The target is a bacterial muconolactone isomerase domain-containing protein.

Target sequence: MIAIGHLTESGLSPTDRHSVMLQEVPATLKLYLDGKIDQWFAKPDQTGVIFILNVTDVEEAKNLLEALPLGIAGMMEFDLIPVGPLSPLRMLIS

Starting minibinder: MSAYEFYMMFMSAQSFDELIEAAEKMLAYLYEELKEIEKNSKGESDEARAEIEAIRKLIKEIIELIKELRERKRRAQ

Computed backbone of the complex, before any changes:
Amino acid sequence: MIAIGHLTESGLSPTDRHSVMLQEVPATLKLYLDGKIDQWFAKPDQTGVIFILNVTDVEEAKNLLEALPLGIAGMMEFDLIPVGPLSPLRMLIS
Amino acid sequence: MSAYEFYMMFMSAQSFDELIEAAEKMLAYLYEELKEIEKNSKGESDEARAEIEAIRKLIKEIIELIKELRERKRRAQ
Repeated sequence: MIAIGHLTESGLSPTDRHSVMLQEVPATLKLYLDGKIDQWFAKPDQTGVIFILNVTDVEEAKNLLEALPLGIAGMMEFDLIPVGPLSPLRMLIS
Repeated sequence: MSAYEFYMMFMSAQSFDELIEAAEKMLAYLYEELKEIEKNSKGESDEARAEIEAIRKLIKEIIELIKELRERKRRAQ
């Protein structure tokens, strides 16, 4: 699953996000070490992140991301994109 | 270095070595932050005590994560 994270209006304020961002680091790293996040990327414009999740259930992914400090504070929101094999692979099987 | 810059440093890391380096830099930053709060308020306000406790919790979490990262690095070699 692909999770595209963007900072909300409150998350774009550096003063408001400082303490929450410090808490975000160990929480996100725990998801990585627990195997929930397979890969992660920072957007170069500093507006958010992109995660490749080892989670197939959308509701589980949403719960994990909303439990992160930035999610609890309403400072980051994620667009969840379920992904699978390319469509040609399914045509080859059928 | 701002908190956002630490977060982006972790998200840009491509190895356990880079993750450990970022975590050690963040740990050093948190110890300096703790020292500044204690100097300025001597930890006497409810807000200062809450901030000190939150920073100490973060320090403890990062120390444990550095241990895990070093173990993962060792197994990957």

All structures and outcomes here are computed rather than measured, so every verdict on binding is a prediction from a modeled interface.

## Round 1: Tyr4Met, Leu19Asn, Leu65Gln

Binder Tyr4 lies against target Arg17, Met21 and Gln46, hydrogen bonding to the Gln46 backbone. Binder Leu19 touches target Tyr32 and Trp40, and binder Leu65 touches target Pro26 and Leu29. What happens when the tyrosine becomes methionine and both leucines turn polar?

Prediction: The trio is tolerated, and the starting design remains the parent. Met4 trades target Gln46 for Leu7, Asn19 only grazes its neighbors, and Gln65 adds a hydrogen bond to the target's Pro26 backbone. Gains and losses may cancel.

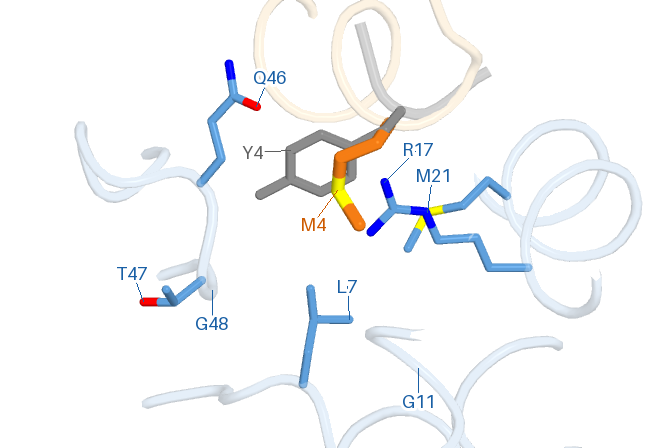
Tyr4Met near target Leu7, Arg17, Met21 and Gln46, with the old side chain gray, the new one orange and target residues blue. The close-ups each come from a single predicted structure, whose polar contacts are dashed; some don't hold up in repeat predictions, and the text doesn't count them.

## Round 2: Tyr29Phe

Tyr29, on the binder's second helix, rests on target Leu22. Does its hydroxyl matter?

Prediction: Binding is unchanged, and the parent stays. Phe29 keeps target Leu22 and also meets His18, suggesting that the ring is enough for this contact.

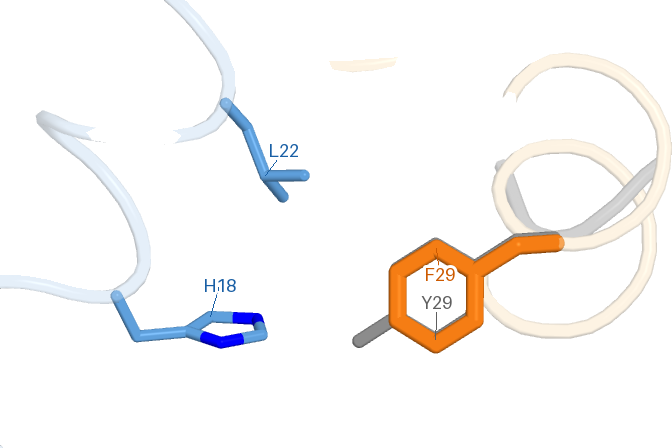
Tyr29Phe beside target His18 and Leu22.

## Round 3: Met11Arg

Met11, on the binder's first helix, sits among target Thr28, Trp40, Ala42, Val49 and Phe51. How does a charge fare in this largely nonpolar patch?

Prediction: The edit is neutral and is not kept. Arg11 retains only target Trp40 and Ala42. Its hydrocarbon stem may partly stand in for methionine, though the contacts don't explain why the losses cost so little.

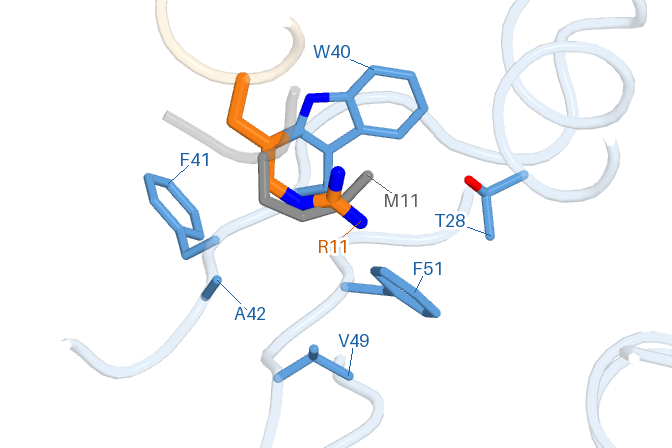
Met11Arg among target Thr28, Trp40, Ala42, Val49 and Phe51.

## Round 4: Ala13His

Ala13, in a binder loop, just brushes target Trp40. What does a larger side chain do here?

Prediction: Binding is unchanged, so alanine stays. His13 is just as marginal a neighbor of target Trp40, and its ring seems to find nothing to grip.

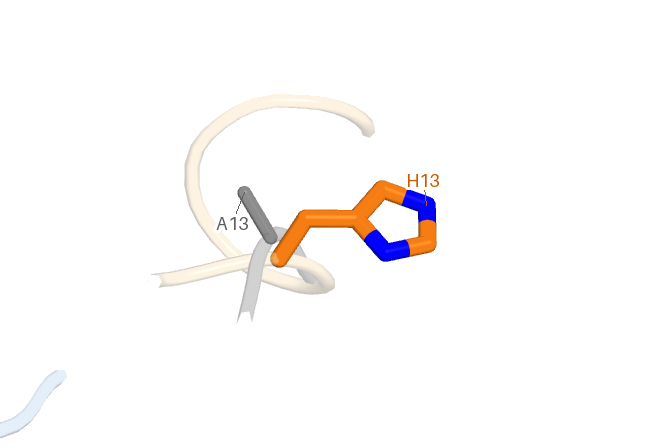
Ala13His, with no target residue near enough to be drawn.

## Round 5: Tyr4Thr

Binder Tyr4 spans target Arg17, Met21 and Gln46. Can a small polar residue take its place?

Prediction: Threonine is tolerated but not adopted. Thr4 gives up the tyrosine's packing and forms a hydrogen bond to target Arg17, which may compensate.

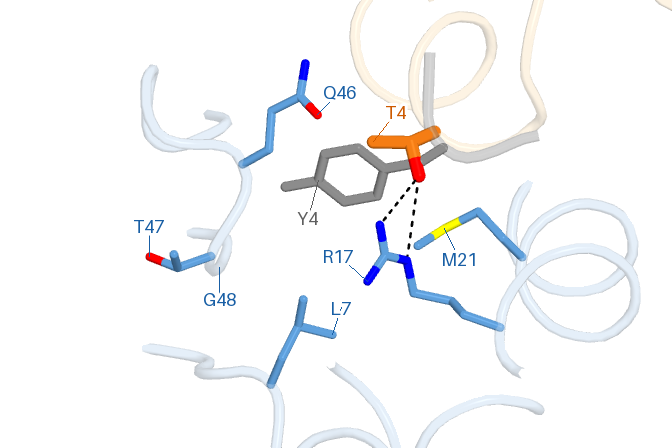
Tyr4Thr near target Arg17, Met21 and Gln46.

## Round 6: Ala13Ser, Arg72Gln

Binder Ala13 sits at the fringe of target Trp40, while Arg72, on the third helix, leans on target Leu33 and hydrogen bonds to its backbone. What follows from putting neutral polar residues at both sites?

Prediction: The pair is neutral, leaving the parent in place. Ser13 bonds to target Trp40 through its own backbone. Gln72 reproduces the arginine's hold on target Leu33, so that contact apparently needs no charge.

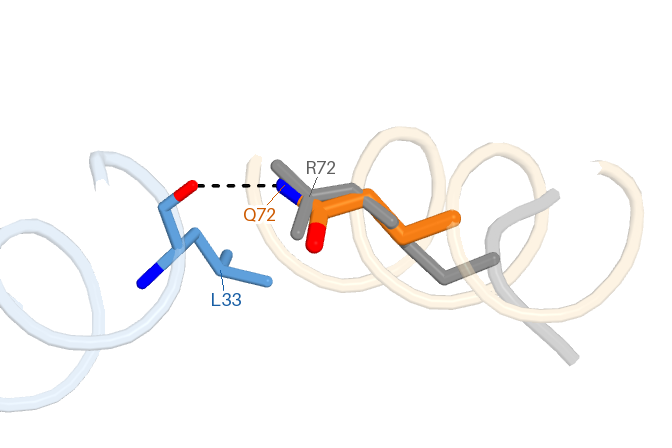
Arg72Gln beside target Leu33.

## Round 7: Gln14Arg, Met26Tyr

Gln14, in the binder loop, has no lasting contact with the target. Met26, on the second helix, lies against target Leu22 and Val25. How do arginine and tyrosine compare?

Prediction: Binding is improved, and this design becomes the parent. Arg14 hydrogen bonds to the backbone of target Trp40 and touches Phe41. Tyr26 preserves the methionine's packing and adds a hydrogen bond to the target's Leu22 backbone. Both side chains are long enough to reach a main-chain partner, and either or both could account for the gain.

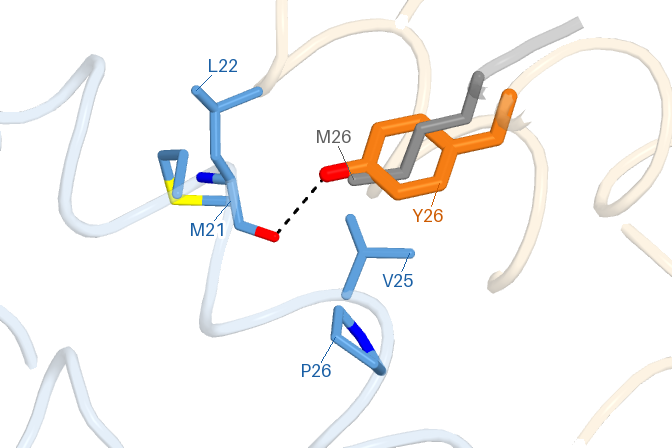
Met26Tyr against target Met21, Leu22, Val25 and Pro26.

## Round 8: Ala3Arg, Ala13Gly, Ile62Leu

In the new parent, Ala3 touches target Met21 and Leu22, Ala13 skims target Trp40, and Ile62 rests on target Pro26. What comes of enlarging the first, trimming the second and reshaping the third?

Prediction: The combination is deleterious and is dropped. Arg3 exchanges target Met21 for His18, and Gly13 makes a backbone hydrogen bond to target Trp40. Leu62 leaves target Pro26 and hardly reaches Leu29. Weaker nonpolar packing or a floppier loop could be responsible, but the edits cannot be separated.

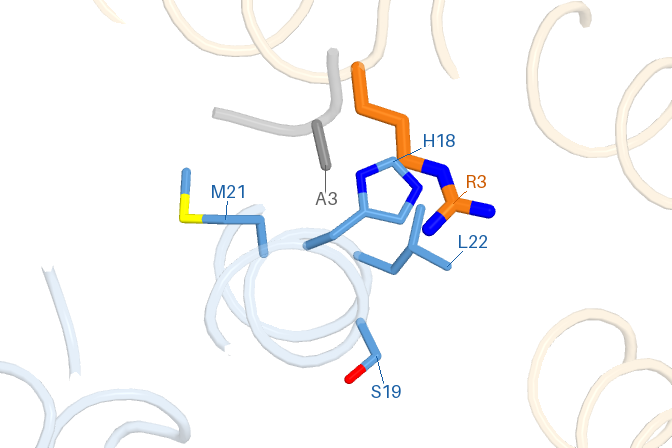
Ala3Arg near target His18, Ser19, Met21 and Leu22.

## Round 9: Leu19Val, Glu68Gln

Binder Leu19 contacts target Tyr32 and Trp40, and binder Glu68 contacts target Leu33. Do a shorter side chain and a lost charge make a difference?

Prediction: Binding is unchanged, and neither edit is kept. Val19 still reaches both aromatic rings, while Gln68 drifts to the edge of target Leu33. Both sites appear to have some leeway.

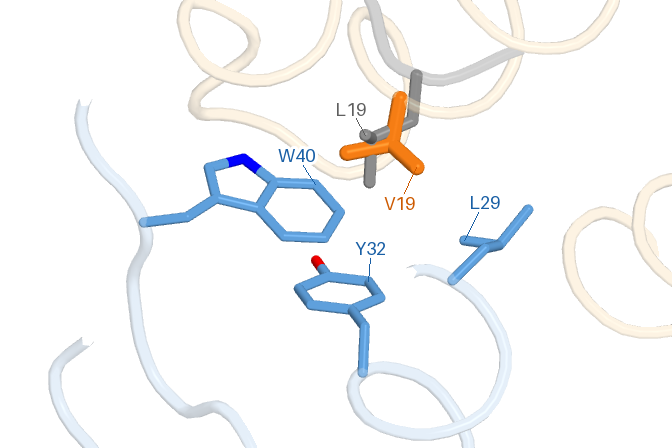
Leu19Val near target Leu29, Tyr32 and Trp40.

## Round 10: Ala54Leu

Ala54, on the binder's third helix, makes no consistent target contact. What does leucine do there?

Prediction: The edit is advantageous and joins the parent. Leu54 packs against target Gln23. Although glutamine has a polar tip, its stem offers nonpolar surface, and covering that probably extends the interface. With no other edit present, the gain belongs to this one.

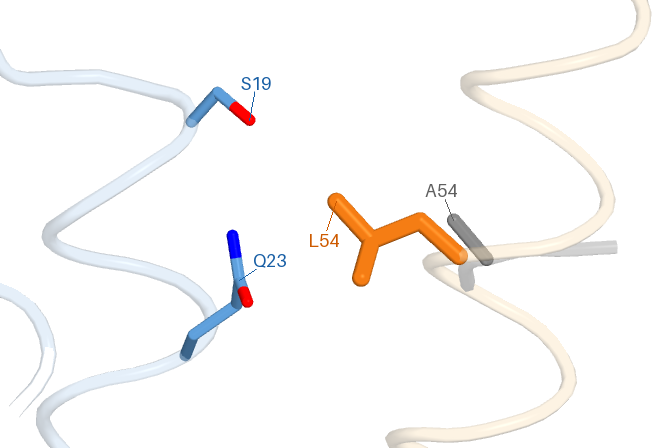
Ala54Leu near target Ser19 and Gln23.

## Round 11: Met8Trp

Met8, on the binder's first helix, touches only target Ala42. How does the bulkiest side chain fare in its place?

Prediction: Tryptophan is neutral, so the parent keeps methionine. Trp8 spreads across target Leu7, Ala42, Gln46, Gly48 and Val49, while binder Ile62 loses target Pro26. There is evidently room for the ring, but a broader footprint alone brings no predicted gain.

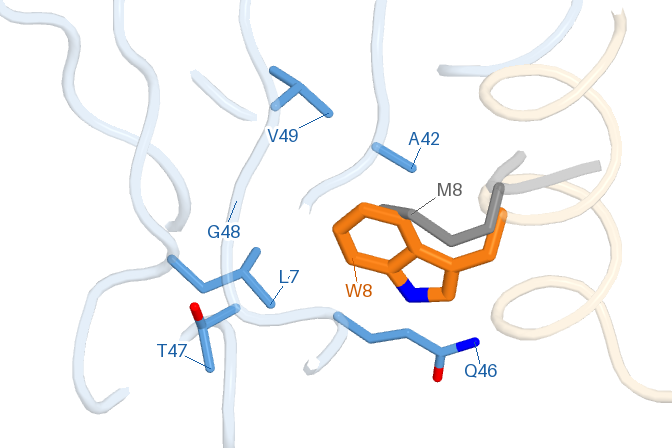
Met8Trp against target Leu7, Ala42, Gln46, Gly48 and Val49.

## Round 12: Met11Leu, Leu19Phe, Glu68Leu

Binder Met11 now touches target Trp40, Phe41, Ala42 and Val49. Binder Leu19 meets target Tyr32 and Trp40, and binder Glu68 meets target Leu33. What is the effect of these three hydrophobic replacements?

Prediction: The set is strongly damaging and is discarded. Leu11 holds only target Trp40 and Val49, Phe19 adds target Leu29, and Leu68 stays on target Leu33. Binder Arg14 also loses target Phe41. The larger Phe19 might disturb the fit around target Trp40, but the contacts single out no culprit.

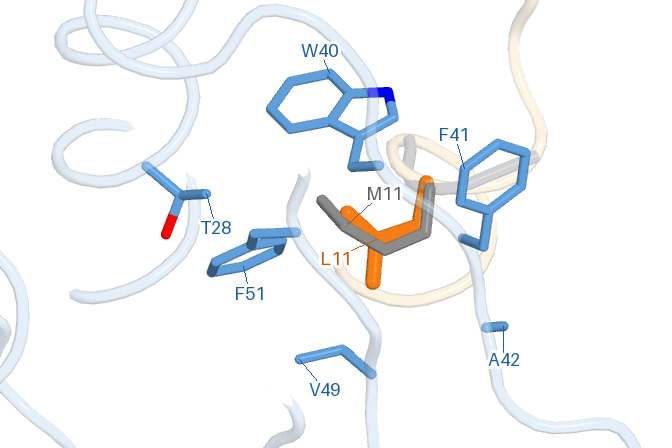
Met11Leu among target Trp40, Phe41, Ala42 and Val49.

## Round 13: Tyr4Leu, Tyr7Val, Glu61Trp

Binder Tyr4 touches target Leu7, Arg17 and Met21 and bonds to the Gln46 backbone. Binder Tyr7 covers target Met21, Glu24, Val25, Thr28 and Val49, and binder Glu61 forms a salt bridge with target Lys30. What happens when two rings leave the first helix and one arrives on the third?

Prediction: Binding is sharply reduced, and the parent stands. Leu4 touches only target Gln46, and Val7 scarcely reaches the target. Trp61 replaces the salt bridge with packing on target Pro26, Ala27 and Lys30, and binder Arg14 loses its contacts. Since position 4 tolerated even threonine, the gap left by Tyr7 is a plausible cause, though it was not tested alone.

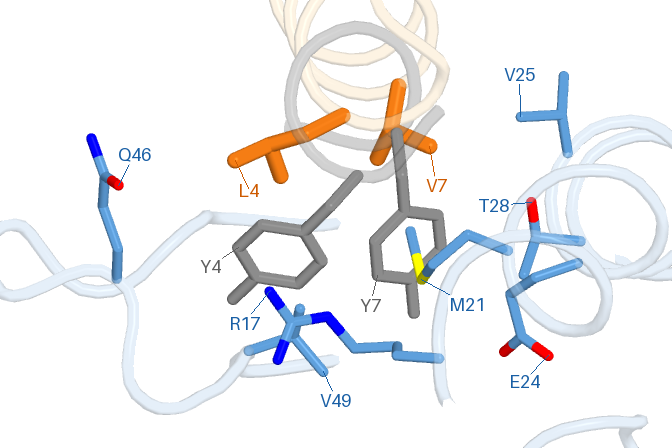
Tyr4Leu and Tyr7Val facing target Arg17, Met21, Glu24, Val25, Gln46 and Val49.

## Round 14: Tyr4Met, Met8Trp, Met11Leu

These positions share a face of the binder's first helix. Tyr4 meets target Leu7, Arg17, Met21 and Gln46, Met8 meets target Ala42, and Met11 meets target Trp40, Phe41, Ala42 and Val49. Each edit has appeared before, so how do they behave together?

Prediction: The combination is strongly beneficial and becomes the parent. Met4 keeps target Leu7, Arg17 and Met21 but releases Gln46. Trp8 covers Gln46 along with target Leu7, Ala42, Gly48 and Val49, and Leu11 sits on target Trp40, Ala42 and Val49.

Trp8 was neutral alone, Met4 came in a neutral set, and Leu11 in a damaging one. Perhaps slimmer or shorter neighbors let the tryptophan settle better against the target's strands. The credit goes to the group.

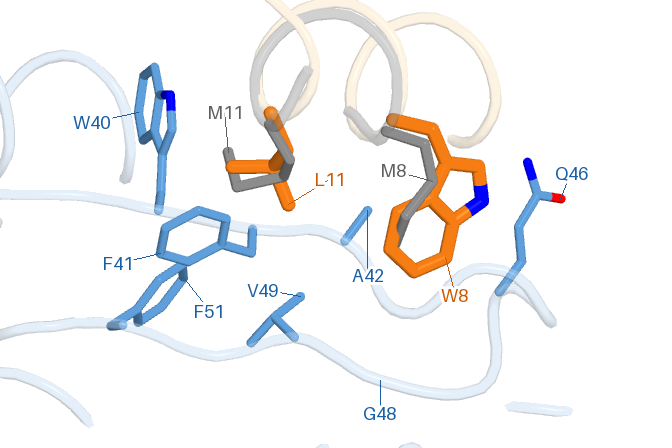
Met11Leu and Met8Trp against target Trp40, Ala42, Gln46, Gly48 and Val49.

## Round 15: Tyr26Val, Arg72Phe

Binder Tyr26 touches target Val25 and hydrogen bonds to the Leu22 backbone. Binder Arg72 both touches and hydrogen bonds to target Leu33. Can purely nonpolar side chains do these jobs?

Prediction: The pair is severely deleterious and is not kept. Val26 falls out of steady contact, while Phe72 stays on target Leu33 without the hydrogen bond. Losing both links to the target backbone, along with the packing at position 26, likely explains the drop.

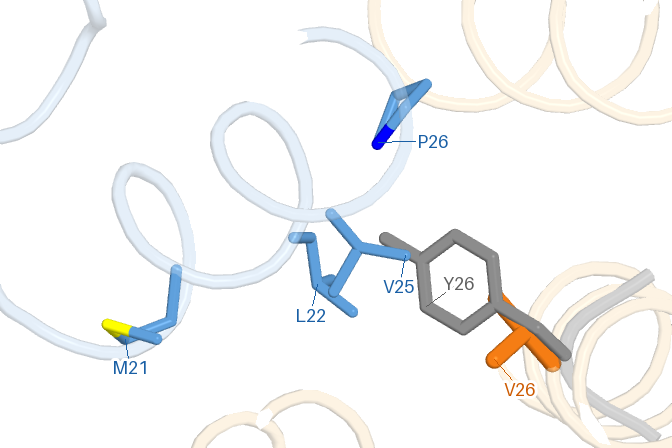
Tyr26Val facing target Met21, Leu22, Val25 and Pro26.

## Round 16: Met1Pro, Tyr26Leu

Met1, at the binder's tip, has no stable target contact, whereas binder Tyr26 engages target Leu22 and Val25. How do proline and leucine serve?

Prediction: Binding is reduced, so the parent is retained. Pro1 also stays clear of the target. Leu26 still reaches target Val25 but cannot hydrogen bond to Leu22. That loss is the likelier cause, although an effect of the proline cannot be excluded.

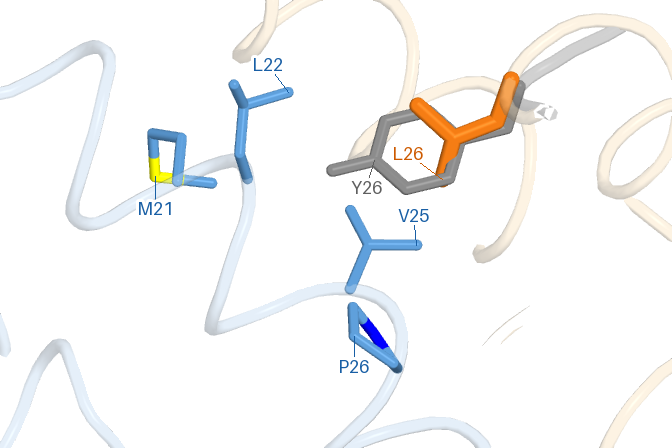
Tyr26Leu facing target Met21, Leu22, Val25 and Pro26.

## Round 17: Met4Val, Tyr26Ala

Binder Met4 lies against target Leu7, Arg17 and Met21, and binder Tyr26 again holds target Leu22 and Val25. What happens when both shrink?

Prediction: The pair is highly damaging and is set aside. Val4 loses target Leu7, and Ala26 makes no lasting contact. At position 26, the short valine and alanine accompany larger losses than leucine does. That suggests both reach and hydrogen bonding matter, though each came with another edit.

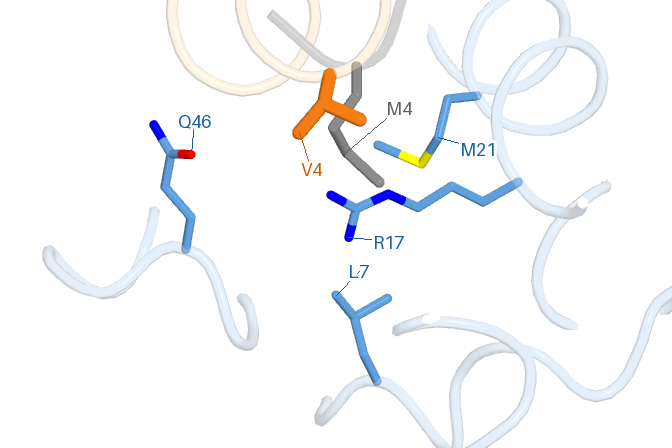
Met4Val near target Leu7, Arg17, Met21 and Gln46.

## The best design

The round 14 design is the best overall, with predicted binding far better than at the start and a confidently modeled interface. It carries Tyr4Met, Met8Trp, Met11Leu, Gln14Arg, Met26Tyr and Ala54Leu.

Final sequence: MSAMEFYWMFLSARSFDELIEAAEKYLAYLYEELKEIEKNSKGESDEARAEIELIRKLIKEIIELIKELRERKRRAQ

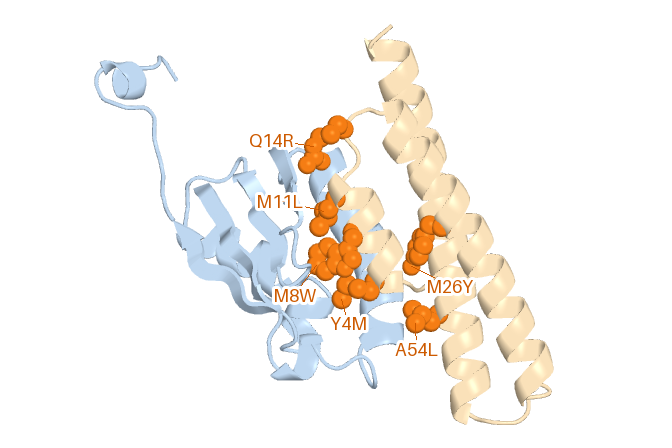
The final complex, with the target pale blue, the binder pale orange and side chains that differ from the start as orange spheres.

## What this target wants

The predictions favor a well-fitted nonpolar face on the binder's first helix. Met4, Trp8 and Leu11 work as a set, covering target Leu7, Met21, Trp40, Ala42 and Val49. Beside them, binder Tyr7 supplies a broad ring over target Met21, Glu24 and Thr28.

They also favor long side chains that can hydrogen bond to the target backbone: Arg14 to target Trp40, Tyr26 to target Leu22, and arginine or glutamine at binder position 72 to target Leu33. On the third helix, leucine at position 54 adds useful packing against target Gln23, while binder Ile62 covers target Pro26.

The clearest thing to avoid is a small or purely aliphatic replacement for binder Tyr26. Shrinking binder Tyr7 also looks risky, as does adding hydrophobicity indiscriminately at binder positions 19, 61, 68 and 72, though that evidence comes from combined edits. In these predictions, extra contacts do not guarantee a gain, and neighboring side chains are best judged together.